Antibody substitutions against a Pedobacter phage protein

The target is a phage protein from Pedobacter: MNTQILNKYGFNFIKKADGTKLISNTSTSYIASYISEYSAPELIQEYIDDVDRCLSGQFDLVEDTTKSTDFIYAKLYPDGLYFDDDEMLPLYDLRELLSSWKEFLEGN

The starting antibody Fv, with its heavy chain (HC) and light chain (LC) each numbered sequentially, is: VH: EVQLVESGGGLVQPGGSLRLSCAASEITISKNLMRWVRQAPGKGLEWVSDISYNGSTNYADSVKGRFSISRDNSKNTMYLQMSDLRAEDTAVYYCARKIQEGNIRMYVWGQGTTVTVSS VL: DIQMTQSPASLSASVGDRVTISCQASQDIYKDLNWYQHKPGRAPKLLIFDASKLQTGVPSRFSGSGSGTHFTLTISSLQPEDIATYYCLQHFRRSFTFGGGTKVEIK

Computed backbone of the complex, before any changes:
């Protein structure tokens, strides 16, 4: 759980009484909505593996650079994740957000 | 089945105005990057304008300051307001959208609406 | 502004011929290139997306290759129904540029 990165993006992980897990956000963020749409830990791990390929200079090994959800366009490039308004999420920050969310979803 | 239907084309004099419409079915326009593309007679396809899901707009240099893209989410309809029309704006105008369906990326096109700018 | 140079502008070939069409980008667009088939009176039809991925329902005689700045569309065995104009489209990030098109005809 990377609390420094969570604080940078204003993320708060919340488990409701009914067991529902969500991301509450203290700032503007379609980023929180974007991350929260990845709800399967094994698919989040596949995404982390692709981010790690980018971080290690192995972008050519990423088979699917389209990382859109149902509501938010996103595409992975060697330097970051780009949304349709050209806002970019740096690879390190993306990796830590995904890893922290996966850890929370897994119940630790 | 997703459908995009363009309308509002017609014959207009130079300097005139038209508003094109793109009505969508089975998708929500406000959740998609939507684009206008045109094809002048005997020419290739040319991008004109787009509007992102967050409302930001972009225009080809050839139409900046004359065309305005917008949408009405309550009618699930995108618009292209064309002003100060010129002969070179004569074209079939298509609306297009990017479909996000899992990891598959697709563009869906309407059938087009014809704009003729003639004295 | 990313410019796309498509060649040839037209070609004529026999049924069964192998046809190759190329596009050159003015900068690295990675694999962000689609190929479309356009027949008069119809909307453009997606054939290949992201340089080499075959769209569902498109015959396997169509294939795409390339990355970076140079891309090709190949029709392995031209059929009468393949008469059309073919366009490449780059979609790097939000940028969106068509090639000039290639008109394909049967001899």
């Amino acid at each position: 759980m990377n609390t420094q990165i969570l604080n940078k993006y204003g993320f708060n992980f919340i488990k409701k009484a009914d067991g529902t897990k969500l991301i509450s956000n203290t700032s503007t963020s379609y980023i929180a909505s974007y991350i929260s749409e990845y709800s399967a830990p094994e698919l989040i791990q596949e995404y982390i593996d692709d981010v790690d390929r980018c971080l290690s200079g192995q972008f050519d090994l990423v088979e699917d650079t389209t990382k859109s959800t149902d509501f938010i366009y996103a595409k992975l490039y060697p330097d970051g994740l780009y949304f349709d308004d050209d806002e970019m999420l740096p690879l390190y920050d993306l990796r830590e957000l995904l890893s922290s969310w996966k850890e929370f979803l897994e119940g630790n | 089945e997703v459908q995009l239907v363009e309308s509002g084309g017609g014959l207009v004099q130079p300097g005139g105005s038209l508003r094109l419409s793109c009505a969508a079915s089975e998708i929500t326009i406000s959740k998609n990057l939507m684009r206008w593309v045109r094809q002048a007679p005997g020419k290739g396809l040319e991008w004109v304008s787009d509007i992102s899901y967050n409302g930001s707009t972009n225009y080809a240099d050839s139409v900046k300051g004359r065309f305005s893209i917008s949408r009405d989410n309550s009618k699930n309809t995108m618009y292209l307001q064309m002003s100060d029309l010129r002969a070179e704006d004569t074209a079939v105008y298509y609306c297009a959208r990017k479909i996000q369906e899992g990891n598959i990326r697709m563009y869906v096109w309407g059938q087009g609406t014809t704009v003729t700018v003639s004295s | 502004d990313i410019q796309m140079t498509q060649s040839p502008a037209s070609l004529s070939a026999s049924v069964g011929d192998r046809v190759t069409i190329s596009c050159q980008a003015s900068q690295d667009i990675y694999k962000d290139l689609n190929w479309y088939q356009h027949k008069p009176g119809r909307a453009p039809k997606l054939l290949i997306f992201d340089a080499s991925k075959l769209q569902t329902g498109v015959p396997s005689r169509f294939s795409g290759s390339g990355s970076g700045t140079h891309f090709t569309l190949t029709i392995s065995s031209l059929q009468p129904e393949d008469i059309a104009t073919y366009y490449c489209l780059q979609h790097f990030r939000r940028s969106f540029t068509f090639g000039g098109g290639t008109k394909v005809e049967i001899k």

Every structure and binding outcome here comes from prediction, and none has been measured.

1. What does LC Arg94Phe do to the starting design? It is predicted to weaken binding. LC Arg94, in CDR-L3, only grazes the target's acidic run of Asp84, Asp85 and Asp86, yet with phenylalanine there the antibody cannot be placed reliably on the target. Opposite charges attract without tight packing, so the loss of the positive charge is a plausible cause. The starting design remains the reference.

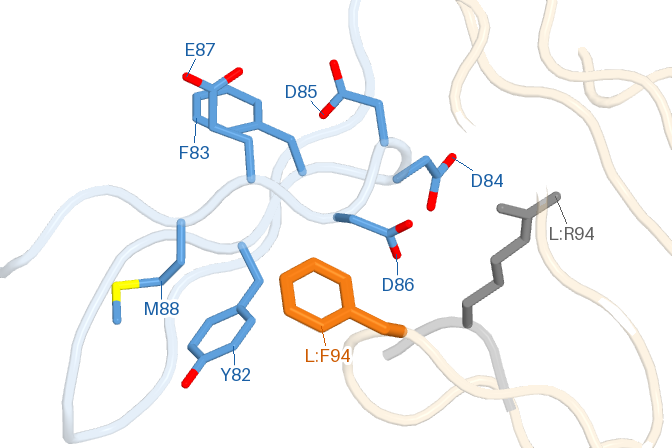
LC Arg94Phe is shown with the old side chain in gray, the new one in orange and target residues, including Asp84, Asp85 and Asp86, in blue. The close-ups each come from a single predicted structure, whose polar contacts are dashed; a bond that most other predictions lack is treated as absent in the text.

2. How does a variant with HC Asn32Gln and LC Phe92Tyr fare? It is a better predicted binder. In CDR-H1, HC Asn32 has no steady partner, while the longer glutamine just reaches target Asp84. Either ring at LC position 92 rests against target Tyr77. Elsewhere, HC Lys98 gains a salt bridge to target Asp84, HC Arg105 meets target Tyr73, and LC Arg93 shifts its salt bridge from target Asp79 to Asp86. The benefit may lie in these adjustments, though neither substitution can be credited alone. Both pass into the new reference.

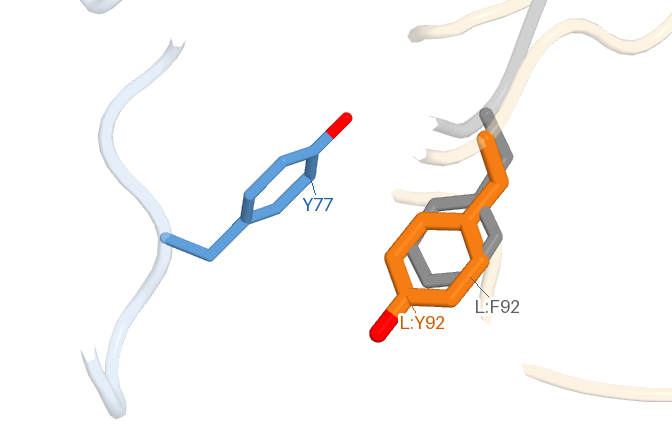
LC Phe92Tyr appears beside target Tyr77.

3. What follows from pairing HC Arg105Leu with LC Tyr30Ala? The modelled interaction gets weaker. HC Arg105, in CDR-H3, lies against target Thr66 and Tyr73 and hydrogen-bonds to the threonine, whereas leucine keeps only the Tyr73 contact. In CDR-L1, alanine gives up the packing of LC Tyr30 against target Phe59, Tyr77 and Pro78. New contacts from HC Ser52 to target Asp84 and from LC Asp32 to target Tyr77 apparently fail to compensate, and the reference stands.

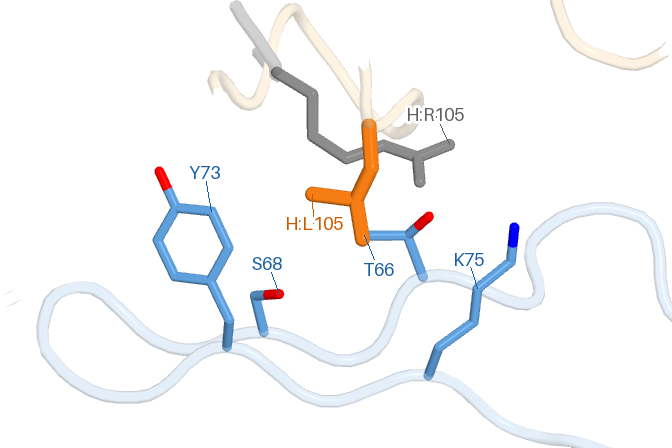
HC Arg105Leu is drawn with target Thr66, Ser68, Tyr73 and Lys75.

4. What is the effect of HC Leu33Asp with LC Asp50Thr? The pair brings a large predicted loss and is dropped. In the reference, the backbone of HC Leu33 in CDR-H1 hydrogen-bonds to target Asp84, and LC Asp50 in CDR-L2 brushes target Lys75. The variant has no dependable pose, but charge offers a possible explanation: one substitution puts an acid near an acid, and the other removes an acid from beside a lysine.

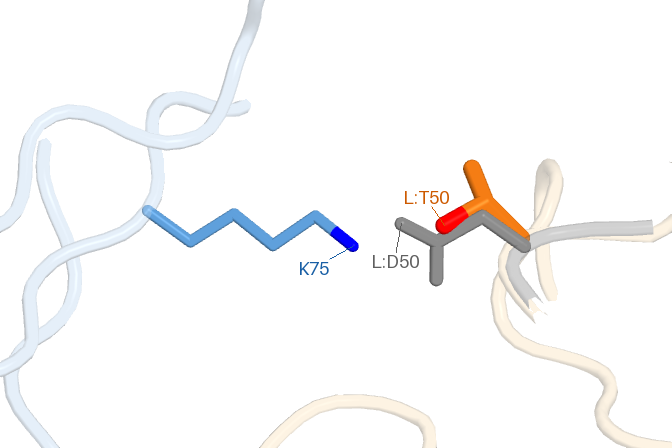
LC Asp50Thr is shown near target Lys75, with the variant laid onto the reference's pose.

5. How do HC Lys98Thr and LC Arg93Trp compare with the reference? Their predicted effect is strongly negative, so neither is kept. HC Lys98, in CDR-H3, lies along target Tyr73 and forms a salt bridge with Asp84. LC Arg93, in CDR-L3, contacts target Tyr77 and Tyr82, pairs with Asp86 and makes a backbone hydrogen bond to Tyr77. Neither replacement can form a salt bridge, which may be why the variant's placement is uncertain.

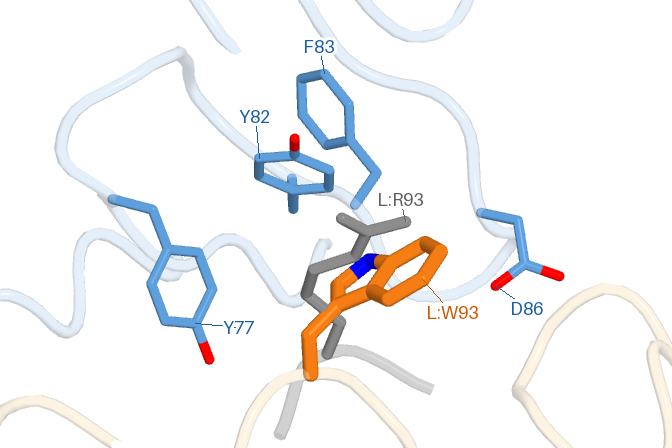
LC Arg93Trp is seen among target Tyr77, Tyr82, Phe83 and Asp86.

6. What happens with LC Tyr30Lys and LC Arg94Gln? This variant is a far poorer predicted binder and is set aside. No trustworthy pose emerges, so only the old contacts offer clues. Lysine puts a flexible, charged chain where a ring covers the largely nonpolar patch of target Phe59, Tyr77 and Pro78. Glutamine removes a positive charge next to target Asp86. Either could contribute.

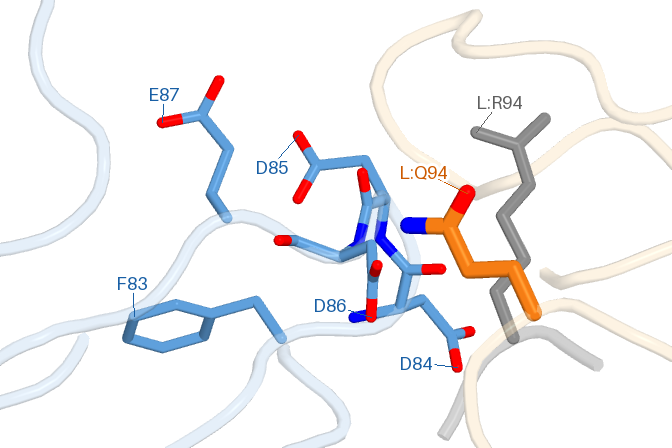
LC Arg94Gln is shown by target Asp84, Asp85 and Asp86, with the variant overlaid on the reference's pose.

7. What comes of HC Glu101Ile? Predicted binding stays about the same. Neither side chain at this CDR-H3 position holds a steady contact with the target, which probably explains why such different chemistry is tolerated. Elsewhere, LC Asp50 gains a salt bridge to target Lys75, while HC Lys98 loses its bridge to target Asp84 and HC Arg105 leaves target Tyr73. The reference keeps its glutamate.

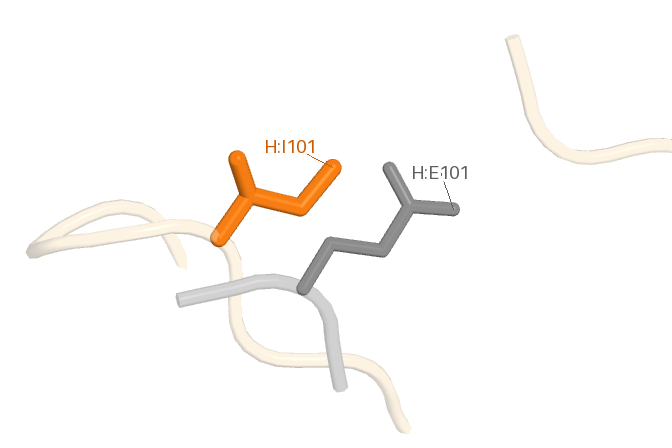
HC Glu101Ile is shown with no target residue close enough to draw.

8. Where do LC His91Thr and LC Arg93Lys take the design? The modelled interaction gets much weaker, and the pair is not retained. LC His91, in CDR-L3, only skims target Lys75 and Tyr77, whereas LC Arg93 engages target Tyr77, Tyr82 and Asp86. Lysine preserves the charge, yet the variant finds no reliable placement. Arginine's reach and flat guanidinium group may matter here, although the threonine could also be responsible.

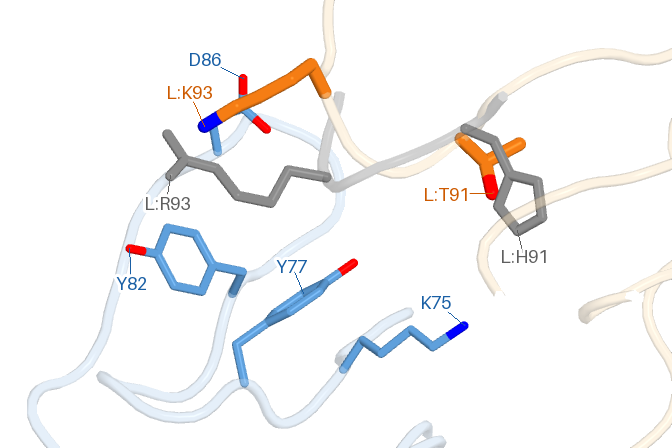
LC Arg93Lys and LC His91Thr appear with target Lys75, Tyr77, Tyr82 and Asp86.

9. How does the design respond to HC Ser52Thr plus LC Tyr30Glu? The combination is predicted to weaken binding greatly. HC Ser52, in CDR-H2, sits against target Asp85, where threonine's extra methyl group might crowd it. Glutamate seems a poor substitute for a ring against target Phe59, Tyr77 and Pro78, since burying a charge is costly. With the variant's pose unresolved, both ideas remain inferences, and the reference is unchanged.

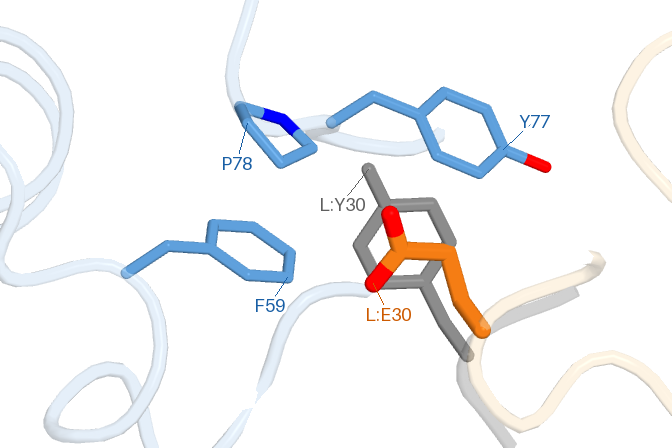
LC Tyr30Glu is drawn beside target Phe59, Tyr77 and Pro78.

10. What do HC Leu33Gly and LC Arg93Leu do together? They produce a large predicted loss and are discarded. Glycine could in principle keep the backbone hydrogen bond to target Asp84, but it may loosen the loop. Leucine at LC position 93 offers a nonpolar surface to target Tyr77 and Tyr82 but no charge for Asp86. The modelled complex is too uncertain to show which contacts survive.

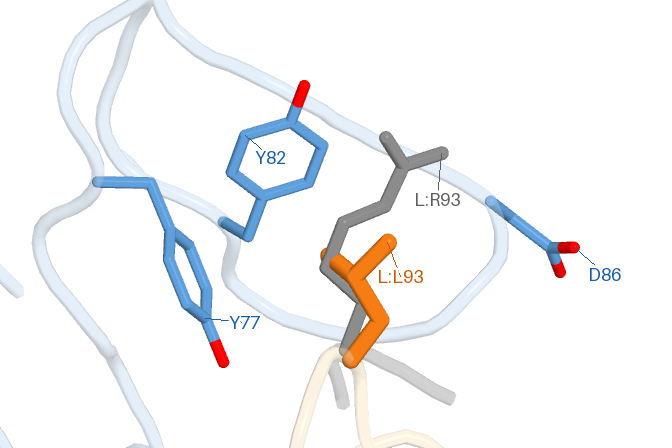
LC Arg93Leu is shown with target Tyr77, Tyr82 and Asp86.

11. What results from HC Ser52Asp with HC Tyr53Ser? The predicted effect is strongly negative, and the reference holds. In CDR-H2, HC Ser52 rests against target Asp85, and HC Tyr53 against the target's own Tyr30 and Asp84. Their replacements merely graze target Asp85. Lost ring packing and an added acid beside acidic residues probably outweigh the contacts gained by LC Asp32 with target Tyr77 and LC Asp50 with target Lys75.

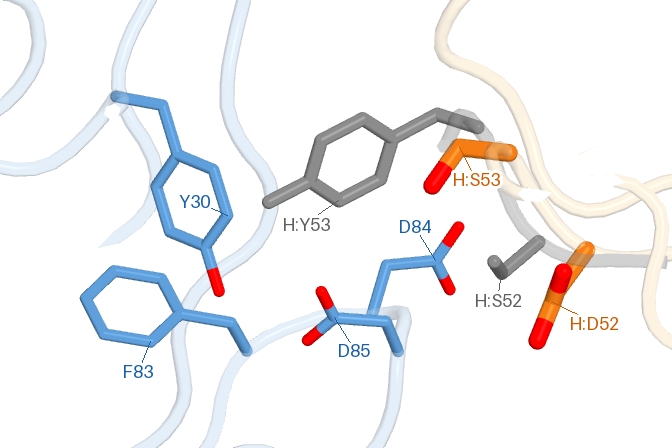
HC Tyr53Ser and HC Ser52Asp are seen with target Tyr30, Phe83, Asp84 and Asp85.

12. How does LC Arg93Ser fare on its own? It makes a far poorer predicted binder and is not kept. Serine is too short to reproduce the packing against target Tyr77 and Tyr82 and has no charge for Asp86, and the variant cannot be positioned with confidence. This single substitution isolates the importance of LC Arg93, suggesting that its removal also contributes in variants 5, 8 and 10.

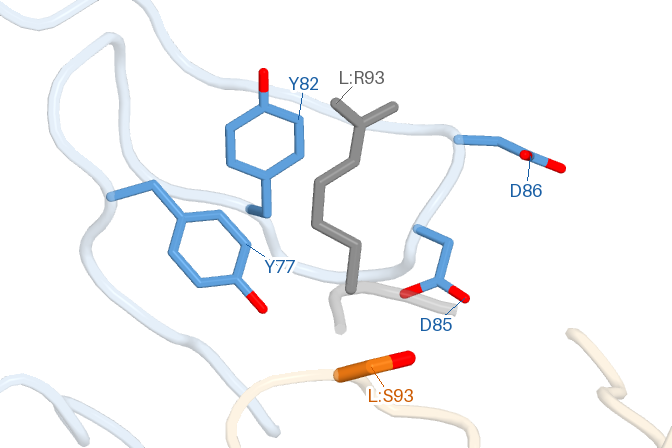
LC Arg93Ser appears among target Tyr77, Tyr82, Asp85 and Asp86.

13. What does LC Arg94His change? The modelled interaction becomes much weaker, so arginine stays. LC Arg94 lies against target Asp86 in the reference, while the histidine variant lacks a convincing pose. Histidine is shorter and mostly uncharged at neutral pH. Together with the phenylalanine and glutamine variants, this suggests that the target's acidic loop favors a long, positive side chain here.

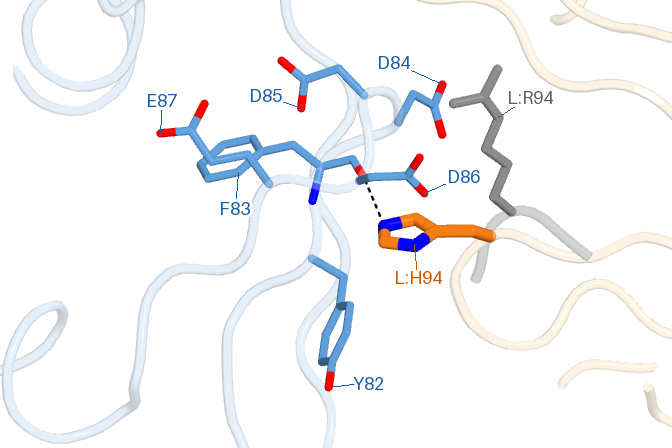
LC Arg94His is drawn with the target stretch from Tyr82 to Glu87.

14. What is the outcome of HC Leu33Arg with HC Arg105Ile? It is a predicted loss, and neither substitution is adopted. HC Arg33 keeps the backbone hydrogen bond to target Asp84 and adds both packing and a hydrogen bond to that residue's backbone. HC Ile105 still touches target Thr66 but loses the hydrogen bond to it and the contact with Tyr73. Those losses may outweigh the additions, though the two effects cannot be separated.

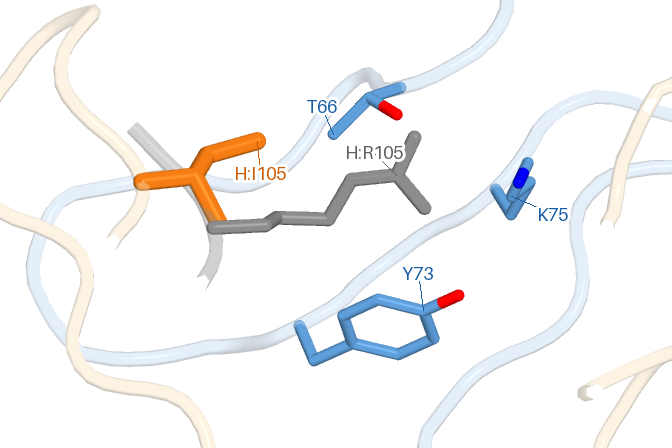
HC Arg105Ile is shown beside target Thr66, Tyr73 and Lys75.

15. How do HC Ser52Glu and HC Arg105Ser perform? They are predicted to weaken binding, leaving the reference in place. Glutamate stays against target Asp85, bringing like charges together, and HC Asn54 loses its hydrogen bond to that aspartate. HC Ser105 scarcely reaches target Thr66 and Tyr73. LC Asp32 gains packing with target Tyr77 and LC Asp50 a salt bridge to target Lys75, but these seem insufficient.

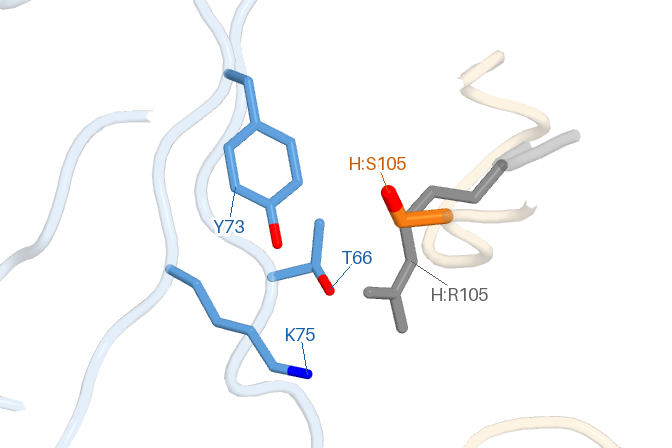
HC Arg105Ser appears with target Thr66, Tyr73 and Lys75.

16. What happens with HC Lys98Arg? The modelled interaction gets stronger, and this variant becomes the reference. Like lysine, arginine lies against target Tyr73 and forms a salt bridge with Asp84, but its broad guanidinium group may serve ring and carboxylate better. HC Thr28 now meets target Phe71, LC Asp32 packs against target Tyr77, and LC Asp50 pairs with target Lys75. Meanwhile, HC Tyr53 leaves target Tyr30 and HC Asn54 leaves target Asp85, so those contacts appear dispensable.

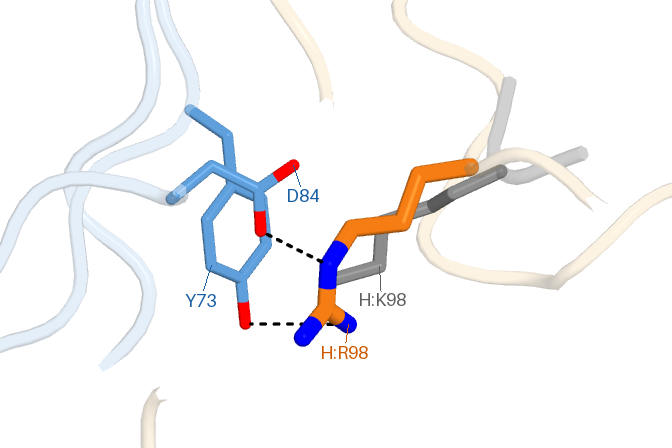
HC Lys98Arg is seen with target Tyr73 and Asp84.

17. What follows from LC His91Asp with LC Tyr92Val? The pair gives a predicted gain and is carried forward. LC position 91 trades a glancing contact with target Lys75 for one with Tyr77, and valine maintains tyrosine's packing against target Tyr77. These contacts alone explain little, but the neighbors rearrange. LC Arg93 leaves target Asp86 for a salt bridge to Asp79 and a hydrogen bond to Tyr82, while LC Arg94 turns its packing with target Asp86 into a salt bridge. Giving each arginine its own acid may explain the gain, which cannot be assigned to either substitution alone.

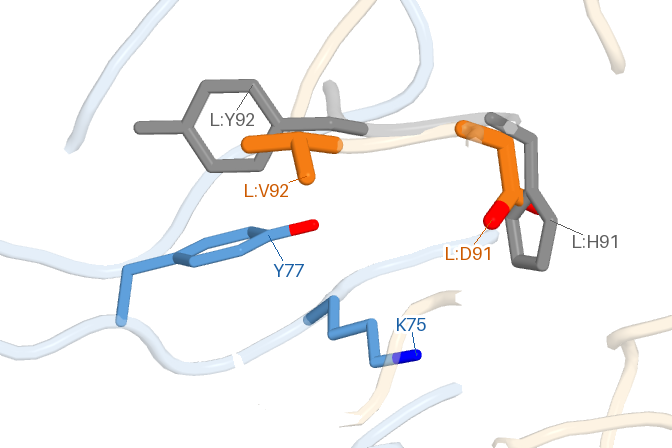
LC Tyr92Val and LC His91Asp are drawn with target Lys75 and Tyr77.

Variant 17 is the best design overall, a far better predicted binder than the start, with a confidently modelled interface. Relative to the start, it carries HC Asn32Gln, HC Lys98Arg, LC His91Asp and LC Phe92Val.

Its sequence is: VH: EVQLVESGGGLVQPGGSLRLSCAASEITISKQLMRWVRQAPGKGLEWVSDISYNGSTNYADSVKGRFSISRDNSKNTMYLQMSDLRAEDTAVYYCARRIQEGNIRMYVWGQGTTVTVSS VL: DIQMTQSPASLSASVGDRVTISCQASQDIYKDLNWYQHKPGRAPKLLIFDASKLQTGVPSRFSGSGSGTHFTLTISSLQPEDIATYYCLQDVRRSFTFGGGTKVEIK

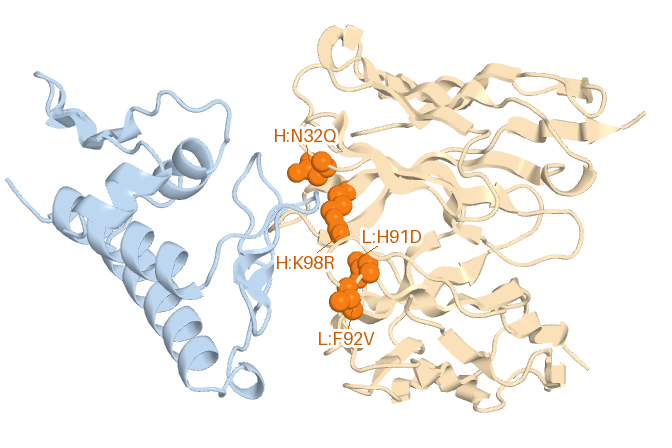
The whole final complex shows the target in pale blue, the binder in pale orange and the side chains that differ from the start as orange spheres.

Against this target, the predictions favor arginines that reach its aspartates, often while lying against its tyrosines. The clearest evidence comes from single substitutions at LC Arg93, which faces target Tyr77, Asp79 and Tyr82; LC Arg94, which faces target Asp85 and Asp86; and HC Arg98, which faces target Tyr73 and Asp84.

Paired substitutions give less direct support to an aromatic ring at LC position 30, against target Phe59, Tyr77 and Pro78, and to arginine at HC position 105, which ends up beside target Asp64 and Thr66. They likewise favor keeping HC Leu33 and the small, neutral HC Ser52 next to target Asp84 and Asp85. LC position 92 can pack against target Tyr77 without a ring, and HC position 101 tolerates isoleucine.

The final model also pairs LC Asp32 and LC Asp50 with target Lys75. It has hydrogen bonds from HC Gln100 to target Asp70 and from the backbones of HC Lys31 and HC Ile104 to target Phe71 and Ser68, respectively, although no variant tests those HC positions.

The predictions argue against replacing the interface arginines, removing the ring of LC Tyr30, or placing acids at HC positions 33 and 52 beside the target's acidic loop.